The target is a Class II aldolase/adducin family protein from Eubacteriales.

Target sequence: MKYRKEKKLIIEIGKMLYNKNFVASNDGNISMRVSDDEVLITATGVPKGAMGYQDIITIDMGGHVIDGKNKPSSEYKMHLEVYKKRKDVMACVHAHPQKTTAFSICEFDFNEVILPEVVLSIGNIGVAEYASPSSKELAGIIGEKASEYDAILLSNHGALTLGKDPYDAYYKMETLEHYFSIKLYTKILGNAKVLPEEEKAHLFDIRKSVYGK

Starting binder sequence: SKLERLKRKYEKAIKKFFKFLYKGDFENALKALLKAYRYMKKIRDLEPSEEREDMVIRLGIAVQLLIEDIEQQGDFNYGDRKEEYEEEAEKD

The predicted pose of the binder on its target:
């Protein structure tokens, strides 16, 4: 079986997403770039917590099926736009974590620094304005945001995270939901202490020097 | 004063709540949040105000939200351990 190891990684991430309740029913999708022209992606209509190897479809950069009997995720276009824009990105995770998705529906300021480790691990969070799910318009917006961001909120939809491998992309999704869960409690309790802009600049300097970003 | 001691205990409990929440230690986060809830109820009872009544309500909402978040992870049932958590929250 071609790409057996890579397909196994995608299946593992699907189980992790399901176990964390980041996906419901058949939503979410996971992709991995395995060569210059080939991408593995989850099939449409599959529960991410119970995938087999047959649920991982191989497509080219034009979206044509190379291997697999099922259709790829209907959202494959945005994954491909990321890979076209970012040669260093080898995996993408799209999911609907509840707190993250709630904040994707709300208007708020992501520039506040409440948790230094969020800045260090994912940098700034990008926001993609609303476009119909699976549309070419959404894919275009995602392509533009991918040039600058590793974590992107999709307005009124969910989130997309970019990584050097499937675990890196997945842990950014965990970091997003962890951050927004904490932020929700600060909104309920009204006690958030926002760090000053000079500390934000310092954290980005650390991120660049220690994490190569 | 009694009020100032309660305020300091409340603030300490809130700091512990966020510390444990950040670490993903949800059981200790819940214990700390329940203590903060108890202290704010005592503060409200000692010197009532609209602001303190509002905070008691908000803390109750936060407790319920945290219980639901933890129970969704599959290994936790607050009802089975309610007495344990309430006893821990009664400790100063």
């Amino acid at each position: 079986m071609k790409y057996r190891k890579e397909k196994k990684l995608i299946i593992e991430i699907g189980k992790m997403l399901y176990n964390k309740n980041f996906v419901a029913s058949n939503d979410g999708n996971i992709s991995m770039r395995v060569s210059d022209d080939e991408v593995l992606i989850t099939a449409t209509g599959v529960p991410k917590g119970a995938m087999g190897y047959q649920d991982i479809i191989t497509i080219d950069m034009g979206g044509h099926v190379i291997d697999g009997k099922n259709k790829p995720s209907s959202e494959y276009k945005m994954h491909l736009e990321v890979y076209k824009k970012r040669k260093d990105v080898m995996a993408c995770v799209h999911a609907h974590p509840q707190k993250t998705t709630a904040f994707s529906i709300c208007e708020f300021d992501f520039n506040e620094v409440i948790l230094p480790e969020v800045v260090l691990s994912i940098g700034n969070i990008g926001v993609a304005e609303y476009a119909s799910p699976s549309s070419k318009e959404l894919a275009g917006i995602i392509g533009e945001k991918a040039s600058e961001y590793d974590a992107i909120l999709l307005s009124n939809h969910g989130a997309l995270t970019l990584g050097k491998d499937p675990y890196d992309a997945y842990y950014k999704m965990e970091t997003l939901e962890h951050y927004f869960s904490i932020k929700l409690y600060t909104k309920i309790l009204g006690n958030a202490k926002v760090l000053p802009e000079e500390e934000k600049a310092h954290l980005f300097d650390i991120r660049k020097s220690v994490y190569g970003k | 004063s009694k009020l100032e001691r309660l305020k300091r205990k409340y603030e300490k409990a809130i700091k512990k709540f966020f510390k444990f929440l950040y670490k993903g230690d949800f059981e200790n986060a819940l214990k700390a949040l329940l203590k903060a809830y108890r202290y704010m109820k005592k503060i409200r009872d000692l010197e009532p105000s609209e602001e303190r009544e509002d905070m008691v309500i908000r803390l109750g909402i936060a407790v319920q939200l945290l219980i639901e978040d933890i129970e969704q992870q599959g290994d936790f049932n607050y009802g089975d351990r309610k007495e344990e958590y309430e006893e821990e929250a009664e400790k100063d």

Every structure and every outcome described here is computed rather than measured at the bench, so whether any of these designs really binds is unknown.

## Trial 1: Leu21Trp

Entry note: the Leu21Trp variant of this binder is predicted to bind the target far less tightly than the template, which at this point is the starting design. Leu21 sits on the binder's first helix, where it packs against the target's Ile182 and Tyr185. With tryptophan there, the model no longer places the binder with confidence, so no new contacts can be read. Tryptophan is much bulkier than leucine, and a likely reason for the loss is that the space facing Ile182 and Tyr185 is already filled. The template stays as it is.

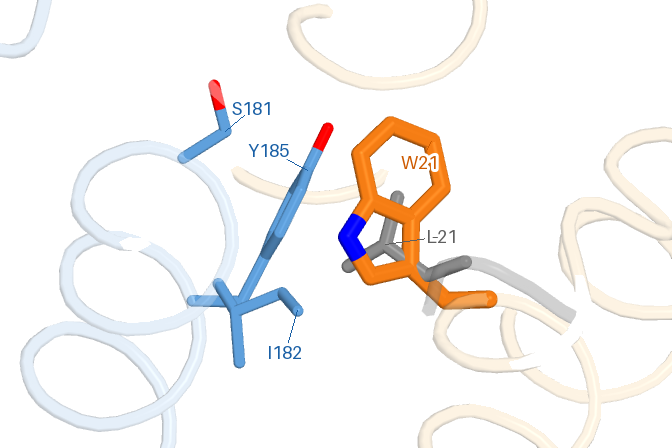
Close-up of Leu21Trp near the target's Ser181, Ile182 and Tyr185, with the old side chain in gray, the new one in orange and the target's residues in blue. The close-ups each come from a single predicted structure, whose polar contacts are dashed; only those that persist from model to model count as bonds in the text.

## Trial 2: Leu66Phe and Asp69Ser

If the binder undergoes Leu66Phe and Asp69Ser together, its complex with the target is predicted to form far less readily. Both residues are on the third helix. In the template, Leu66 packs against the target's Tyr185 and also hydrogen-bonds to it through its own backbone, while Asp69 forms a salt bridge with the target's Lys99. The variant has no reliable predicted pose to compare. Serine carries no charge, so it cannot keep the salt bridge, which probably contributes to the loss. Phenylalanine arrives in the same trial, however, and the two effects cannot be separated. Neither substitution is carried forward.

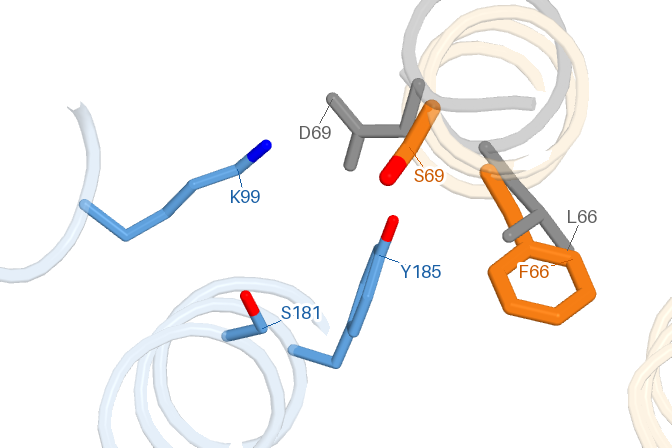
Close-up of Leu66Phe and Asp69Ser near the target's Lys99, Ser181 and Tyr185.

## Trial 3: Ile14Met, Phe17Leu and Met55Asn

So, the variant with Ile14Met, Phe17Leu and Met55Asn versus the template: the variant is predicted to bind far weaker. Phe17, on the first helix, packs against the target's Tyr185 and Leu189. Met55, on the third helix, also rests on Leu189, and Ile14 makes only slight contact with Leu189 and Asn191. The model loses its confident placement of the binder once all three change. Asparagine is polar where methionine is greasy, and leucine lacks the aromatic ring of phenylalanine, so the set plausibly weakens the grip around Leu189. Which change matters most is not shown. The template is kept.

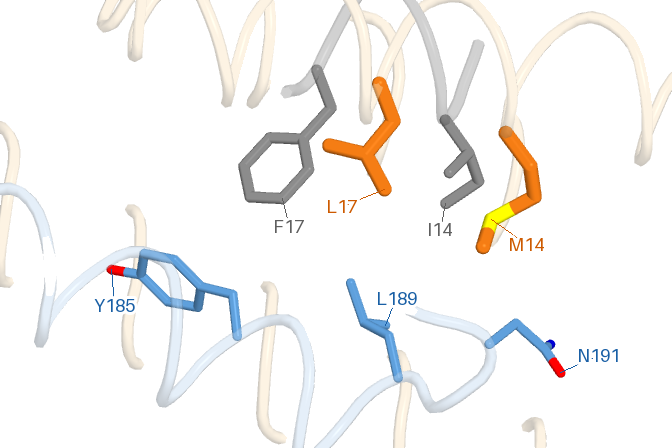
Close-up of Phe17Leu and Ile14Met near the target's Tyr185, Leu189 and Asn191.

## Trial 4: Ile14Val, Phe17Asn and Arg58Gly

The outcome of Ile14Val, Phe17Asn and Arg58Gly is a large predicted loss of binding to the target. Positions 14 and 17 lie on the first helix, as before, and Arg58 is on the third, where it packs against the target's Ile188. Again there is no trustworthy pose for the variant. Asparagine is small and polar, a poor replacement for a phenylalanine resting on Tyr185 and Leu189, and glycine has no side chain with which to cover Ile188. Either could account for the result, and the trial does not tell them apart. The template remains unchanged.

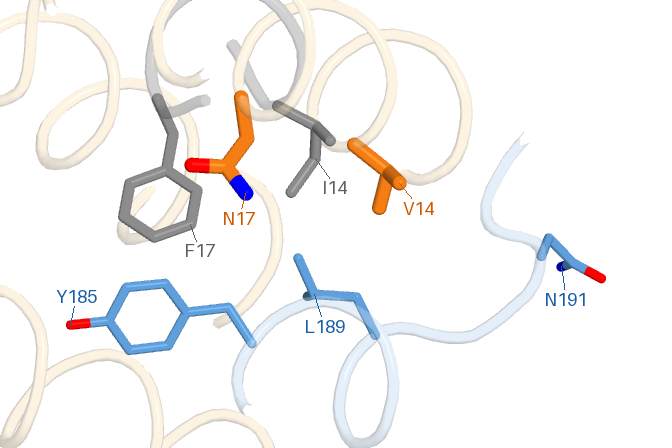
Close-up of Phe17Asn and Ile14Val near the target's Tyr185, Leu189 and Asn191.

## Trial 5: Phe18Arg, Arg58Phe and Gln72Glu

Taken together, Phe18Arg, Arg58Phe and Gln72Glu may well leave the binder holding the target far less tightly than the template, by the model's prediction. Phe18, on the first helix, packs against the target's Tyr185, Thr186 and Leu189. Arg58 covers Ile188, and Gln72, further along the third helix, hydrogen-bonds to the target's Asn21 through its backbone. None of these contacts can be followed into the variant, whose pose is uncertain. A charged arginine is a doubtful partner for the largely nonpolar surroundings of position 18, though two other changes share the blame. The set is dropped.

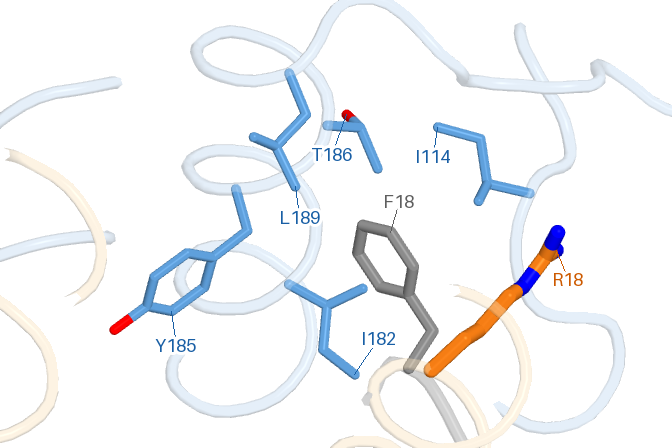
Close-up of Phe18Arg, laid onto the earlier design's pose, near the target's Ile114, Ile182, Tyr185, Thr186 and Leu189.

## Trial 6: Tyr22Arg and Asn77Val

Entry note: the variant of this binder with Tyr22Arg and Asn77Val is predicted to bind the target more tightly than the template. Tyr22 lies near the end of the first helix. It packs against the target's Leu115, Glu117 and Ile182, hydrogen-bonds to Glu117, and makes a backbone hydrogen bond to His178. Arg22 keeps the packing on Leu115 and the backbone bond to His178, gives up Ile182, and forms a salt bridge with Glu117. Pairing a positive charge with that glutamate may help. Position 77 is in a loop with no steady target contact before or after, but it changes too, so the credit is not settled. Both substitutions enter the template.

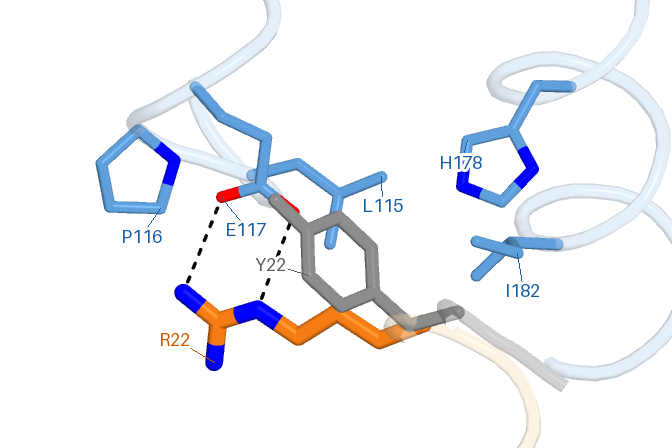
Close-up of Tyr22Arg near the target's Leu115, Pro116, Glu117, His178 and Ile182.

## Trial 7: Phe17Leu, Arg22Tyr and Asp80Glu

If the binder undergoes Phe17Leu, Arg22Tyr and Asp80Glu, its complex with the target is predicted to form far less readily. Arg22Tyr restores the residue of the starting design and removes the charge facing the target's Glu117. Phe17Leu again takes an aromatic ring away from Tyr185 and Leu189. Asp80, on the fourth helix, has no steady contact with the target. The model finds no dependable pose for the combination. Since tyrosine was already present at position 22 in the starting design, the loss of the ring at position 17 is a reasonable suspect, but it is not isolated here. The template stands.

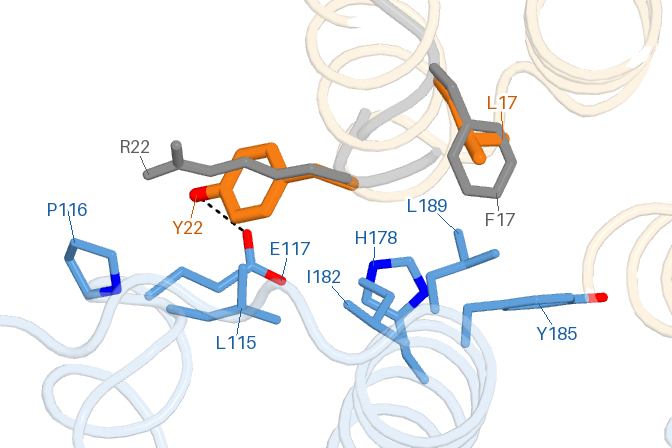
Close-up of Arg22Tyr and Phe17Leu near the target's Leu115, Pro116, Glu117, His178, Ile182, Tyr185 and Leu189.

## Trial 8: Phe17Leu, Leu66Arg and Gln73Met

So, the variant with Phe17Leu, Leu66Arg and Gln73Met versus the template: the variant is predicted to bind far weaker. Phe17 and Leu66 approach the target's Tyr185 from different helices, the first and the third, and Phe17 also covers Leu189. Gln73, on the third helix, has no steady contact to lose. The variant's own contacts are too uncertain to read. Arginine at position 66 puts a long, charged side chain where a nonpolar one had packed, which probably disturbs the fit. Phe17Leu is present as well, so the cause stays shared. Nothing is carried forward.

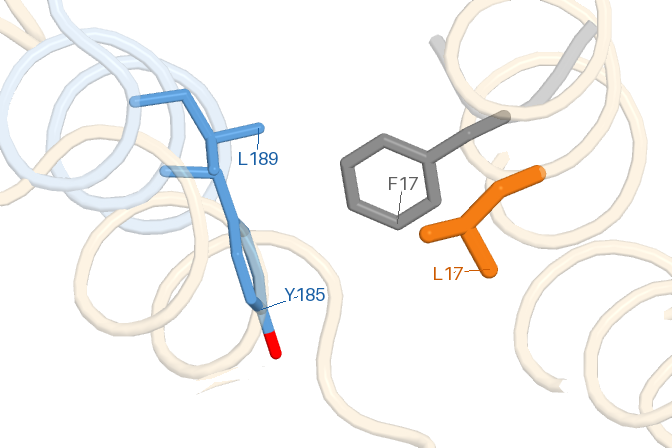
Close-up of Phe17Leu, laid onto the earlier design's pose, near the target's Tyr185 and Leu189.

## Trial 9: Phe18Tyr

The outcome of Phe18Tyr is a predicted gain in binding to the target. This is a single substitution on the first helix, so the change belongs to it alone. Phe18 packs against the target's Tyr185, Thr186 and Leu189, whereas Tyr18 keeps only the packing on Thr186. The list of contacts therefore shortens while the prediction improves, and the contacts do not explain why. One possibility is that tyrosine, still aromatic but carrying a polar hydroxyl, is more at ease beside Thr186 than a fully nonpolar ring. Tyr18 joins the template.

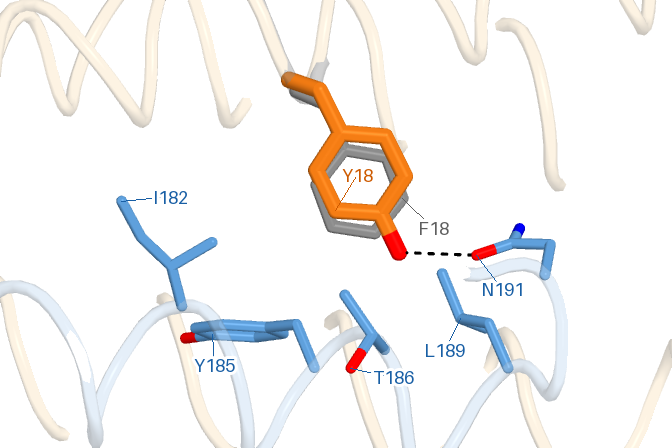
Close-up of Phe18Tyr near the target's Ile182, Tyr185, Thr186, Leu189 and Asn191.

## Trial 10: Phe26Leu, Arg52Thr and Leu66Ala

Taken together, Phe26Leu, Arg52Thr and Leu66Ala may well give a binder that holds the target more tightly than the template, according to the prediction. Phe26, on the second helix, and Arg52, on the third, have no steady target contact either before or after. Ala66 keeps both of Leu66's links to the target's Tyr185, the packing and the backbone hydrogen bond. Elsewhere, Met55 loses its packing on Leu189. A smaller side chain may simply sit more comfortably against Tyr185, but with three changes at once that is only an inference. All three enter the template.

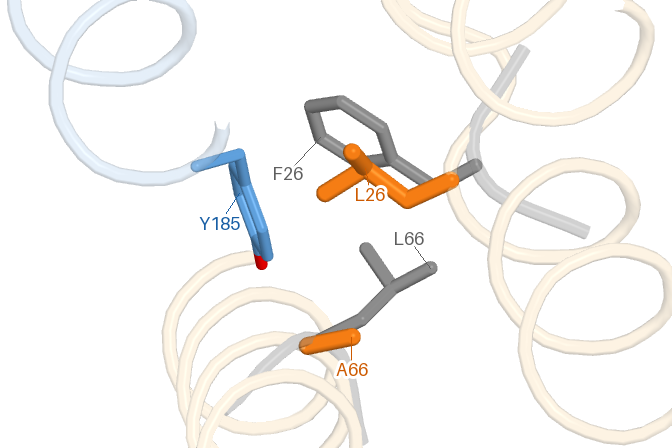
Close-up of Leu66Ala and Phe26Leu near the target's Tyr185.

## Trial 11: Leu59Phe and Leu65Phe

Entry note: the variant of this binder with Leu59Phe and Leu65Phe is predicted to bind the target less tightly than the template. Both positions are on the third helix. Phe59 still packs against the target's Leu189, as Leu59 does. Phe65 keeps Leu65's packing on Leu184 and Tyr185 and adds Ile188. Meanwhile the binder's Phe17, which is not altered, loses its packing on Leu189. Two larger rings may crowd the interface enough to cost more than the added contact brings. The trial does not show which ring is responsible, and the template keeps both leucines.

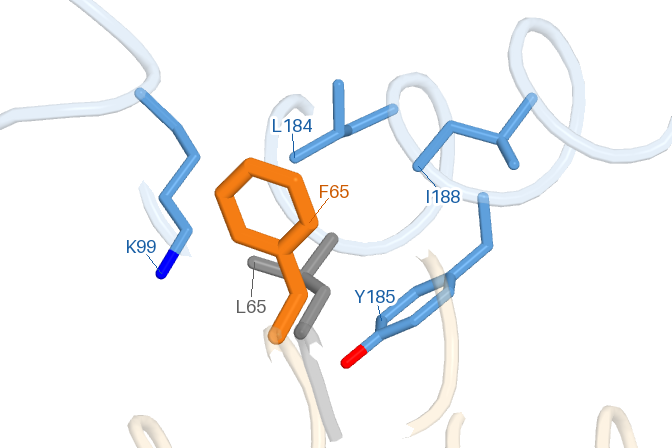
Close-up of Leu65Phe near the target's Lys99, Leu184, Tyr185 and Ile188.

## Trial 12: Ile14Leu, Leu59Asp and Ala66Ile

If the binder undergoes Ile14Leu, Leu59Asp and Ala66Ile, its complex with the target is predicted to form far less readily. Leu14 keeps a slight touch on the target's Leu189 but loses the one on Asn191. Asp59 makes only marginal contact with Leu189, where Leu59 packs properly. Ile66 retains both the packing on Tyr185 and the backbone hydrogen bond to it. Arg58 also loses the hydrogen bond from its side chain to the backbone of Ile188. A negatively charged aspartate is a poor match for a greasy leucine, which probably accounts for part of the loss. The template is unchanged.

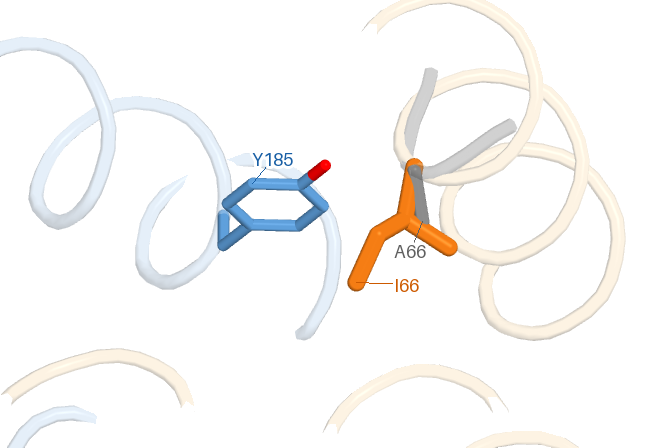
Close-up of Ala66Ile near the target's Tyr185.

## Trial 13: Arg22Ile

So, the Arg22Ile variant versus the template: they are predicted to bind about the same. In the current template, Arg22 packs against the target's Leu115 and makes its backbone hydrogen bond to His178, but its earlier salt bridge with Glu117 no longer appears. Ile22 keeps both remaining contacts, and Gln72 regains its backbone hydrogen bond to Asn21. With no salt bridge left to lose, a nonpolar side chain on Leu115 seems to serve as well as a charged one. Because there is no clear gain, Arg22 stays in the template.

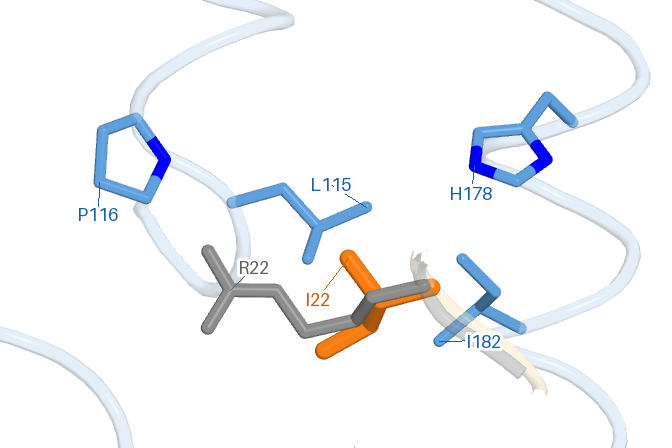
Close-up of Arg22Ile near the target's Leu115, Pro116, His178 and Ile182.

## Trial 14: Leu33Phe and Met55Phe

The outcome of Leu33Phe and Met55Phe is a large predicted loss of binding to the target. Leu33, on the second helix, and Met55, on the third, each graze the target's Leu189 in the template. Phe33 packs against both Tyr185 and Leu189, and Phe55 packs against Leu189. Tyr18 and Ala62 gain packing on Leu189 and Ile188 respectively, while Phe17 and Leu59 lose theirs on Leu189, and Ile61 loses its own on Ile188. Two bulky rings seem to displace neighbors that already fit, so new contacts do not amount to a better interface. The template is retained.

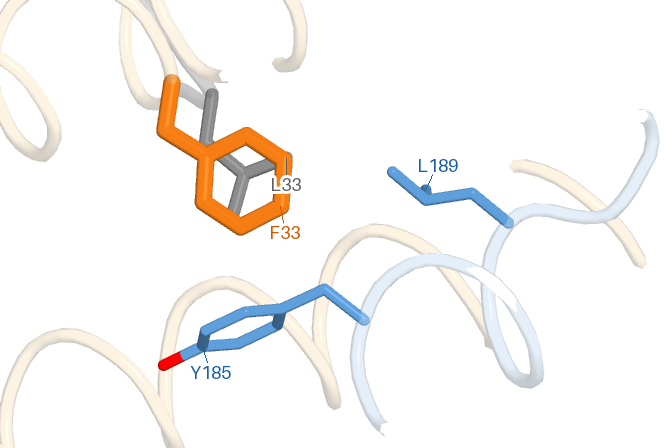
Close-up of Leu33Phe near the target's Tyr185 and Leu189.

## Trial 15: Leu33Gln

Taken alone, the Leu33Gln variant may well bind the target less tightly than the template, by prediction. Gln33 touches the target's Leu189 lightly, as Leu33 does, and adds an equally light touch on Tyr185. Met55 recovers its packing on Leu189, but Phe17 loses its own there. The direct contacts at position 33 hardly change, so they do not account for the drop. Glutamine is polar, though, and may be less suited than leucine to these nonpolar surroundings. Leu33 stays.

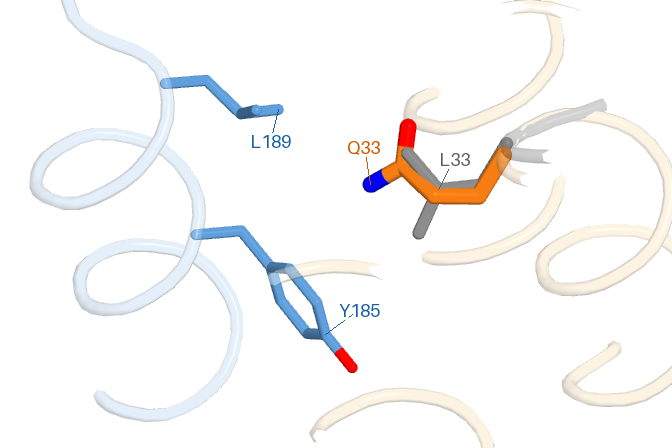
Close-up of Leu33Gln near the target's Tyr185 and Leu189.

## Trial 16: Tyr18Phe, Leu59Met and Ala62Tyr

Entry note: the variant of this binder with Tyr18Phe, Leu59Met and Ala62Tyr is predicted to bind the target far less tightly than the template. Tyr18Phe brings back the starting residue beside the target's Thr186. Leu59 packs against Leu189, and Ala62, one turn further along the third helix, packs against Tyr185. The model offers no firm pose for the variant. Tyrosine is far larger than alanine, so crowding at position 62 is a plausible cause, although the other two changes may contribute. None is kept.

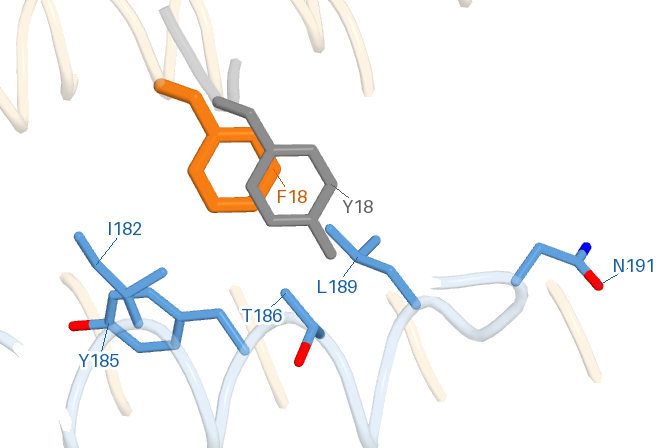
Close-up of Tyr18Phe near the target's Ile182, Tyr185, Thr186, Leu189 and Asn191.

## Trial 17: Ala62Leu and Ala66Phe

If the binder undergoes Ala62Leu and Ala66Phe, its complex with the target is predicted to form far less readily. Leu62 keeps Ala62's packing on the target's Tyr185 and adds Ile188 and Leu189. Phe66 still packs against Tyr185 but loses the backbone hydrogen bond to it. Elsewhere, Phe17 loses Leu189, Arg22 loses its backbone bond to His178, and Ile61 loses Ile188. Larger side chains at these two neighboring positions probably push the helix out of its fit, though their shares cannot be divided. The template is unchanged.

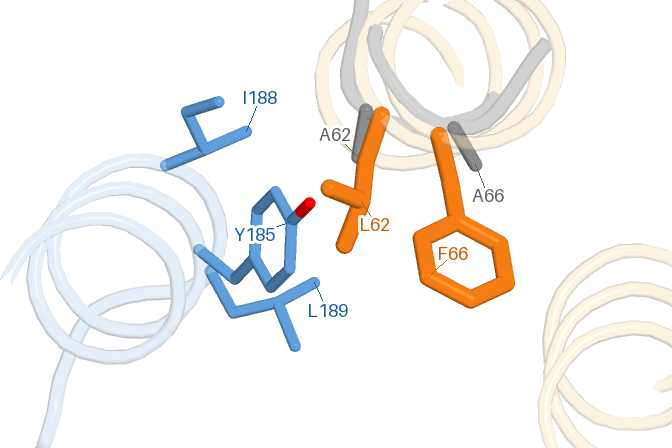
Close-up of Ala62Leu and Ala66Phe near the target's Tyr185, Ile188 and Leu189.

## The resulting design

The best design is the template left by trial 10. It differs from the starting binder by Phe18Tyr, Tyr22Arg, Phe26Leu, Arg52Thr, Leu66Ala and Asn77Val, and it is predicted to bind far better than that starting point.

Final design sequence: SKLERLKRKYEKAIKKFYKFLRKGDLENALKALLKAYRYMKKIRDLEPSEETEDMVIRLGIAVQLAIEDIEQQGDFVYGDRKEEYEEEAEKD

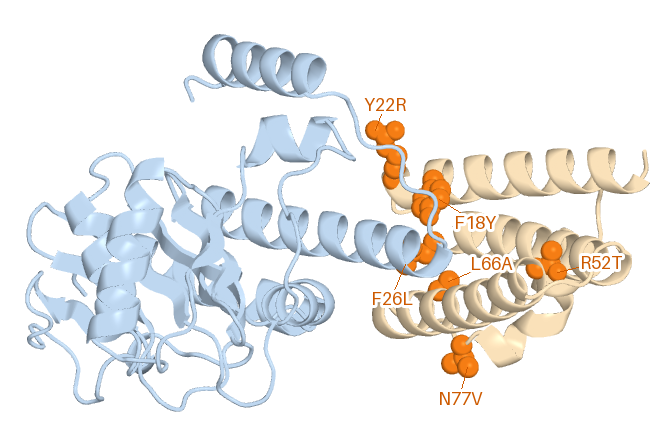
The whole final complex, with the target in pale blue, the binder in pale orange and the side chains that differ from the start shown as orange spheres.

## What this target wants from a binder

The predictions favor two binder helices, the first and the third, laid against the target's stretch from His178 to Leu189, with further contacts at Lys99 and Leu115. The surface is mostly nonpolar and centers on Tyr185, Ile188 and Leu189.

On the first helix, the clearest lessons come from single substitutions. Position 21 favors leucine over tryptophan against Ile182 and Tyr185, and position 18 favors tyrosine over phenylalanine beside Thr186. Position 22 accepts arginine or isoleucine about equally, so packing on Leu115 seems to matter more than charge. Phenylalanine at position 17 is worth keeping: every set that replaces it with leucine or asparagine does far worse, although it is never tested alone.

On the third helix, small residues are favored at positions 62 and 66, close to Tyr185. Every set that puts something larger than alanine at 62, or phenylalanine, arginine or isoleucine at 66, is predicted to lose heavily, always with other changes present. Leucine remains the best choice seen at 59 and 65, and aspartate at 59 looks especially unpromising. Arg58, over Ile188, and Asp69, paired with Lys99, are sensible to preserve, though neither is tested on its own. On the second helix, leucine at position 33 is favored over glutamine, even though it touches the target only lightly.

The main thing to avoid is adding bulk merely to gain contacts. Several larger side chains do gain them here, yet other residues lose theirs and the predicted binding falls. Close fit, more than the number of contacts, is what the predictions favor.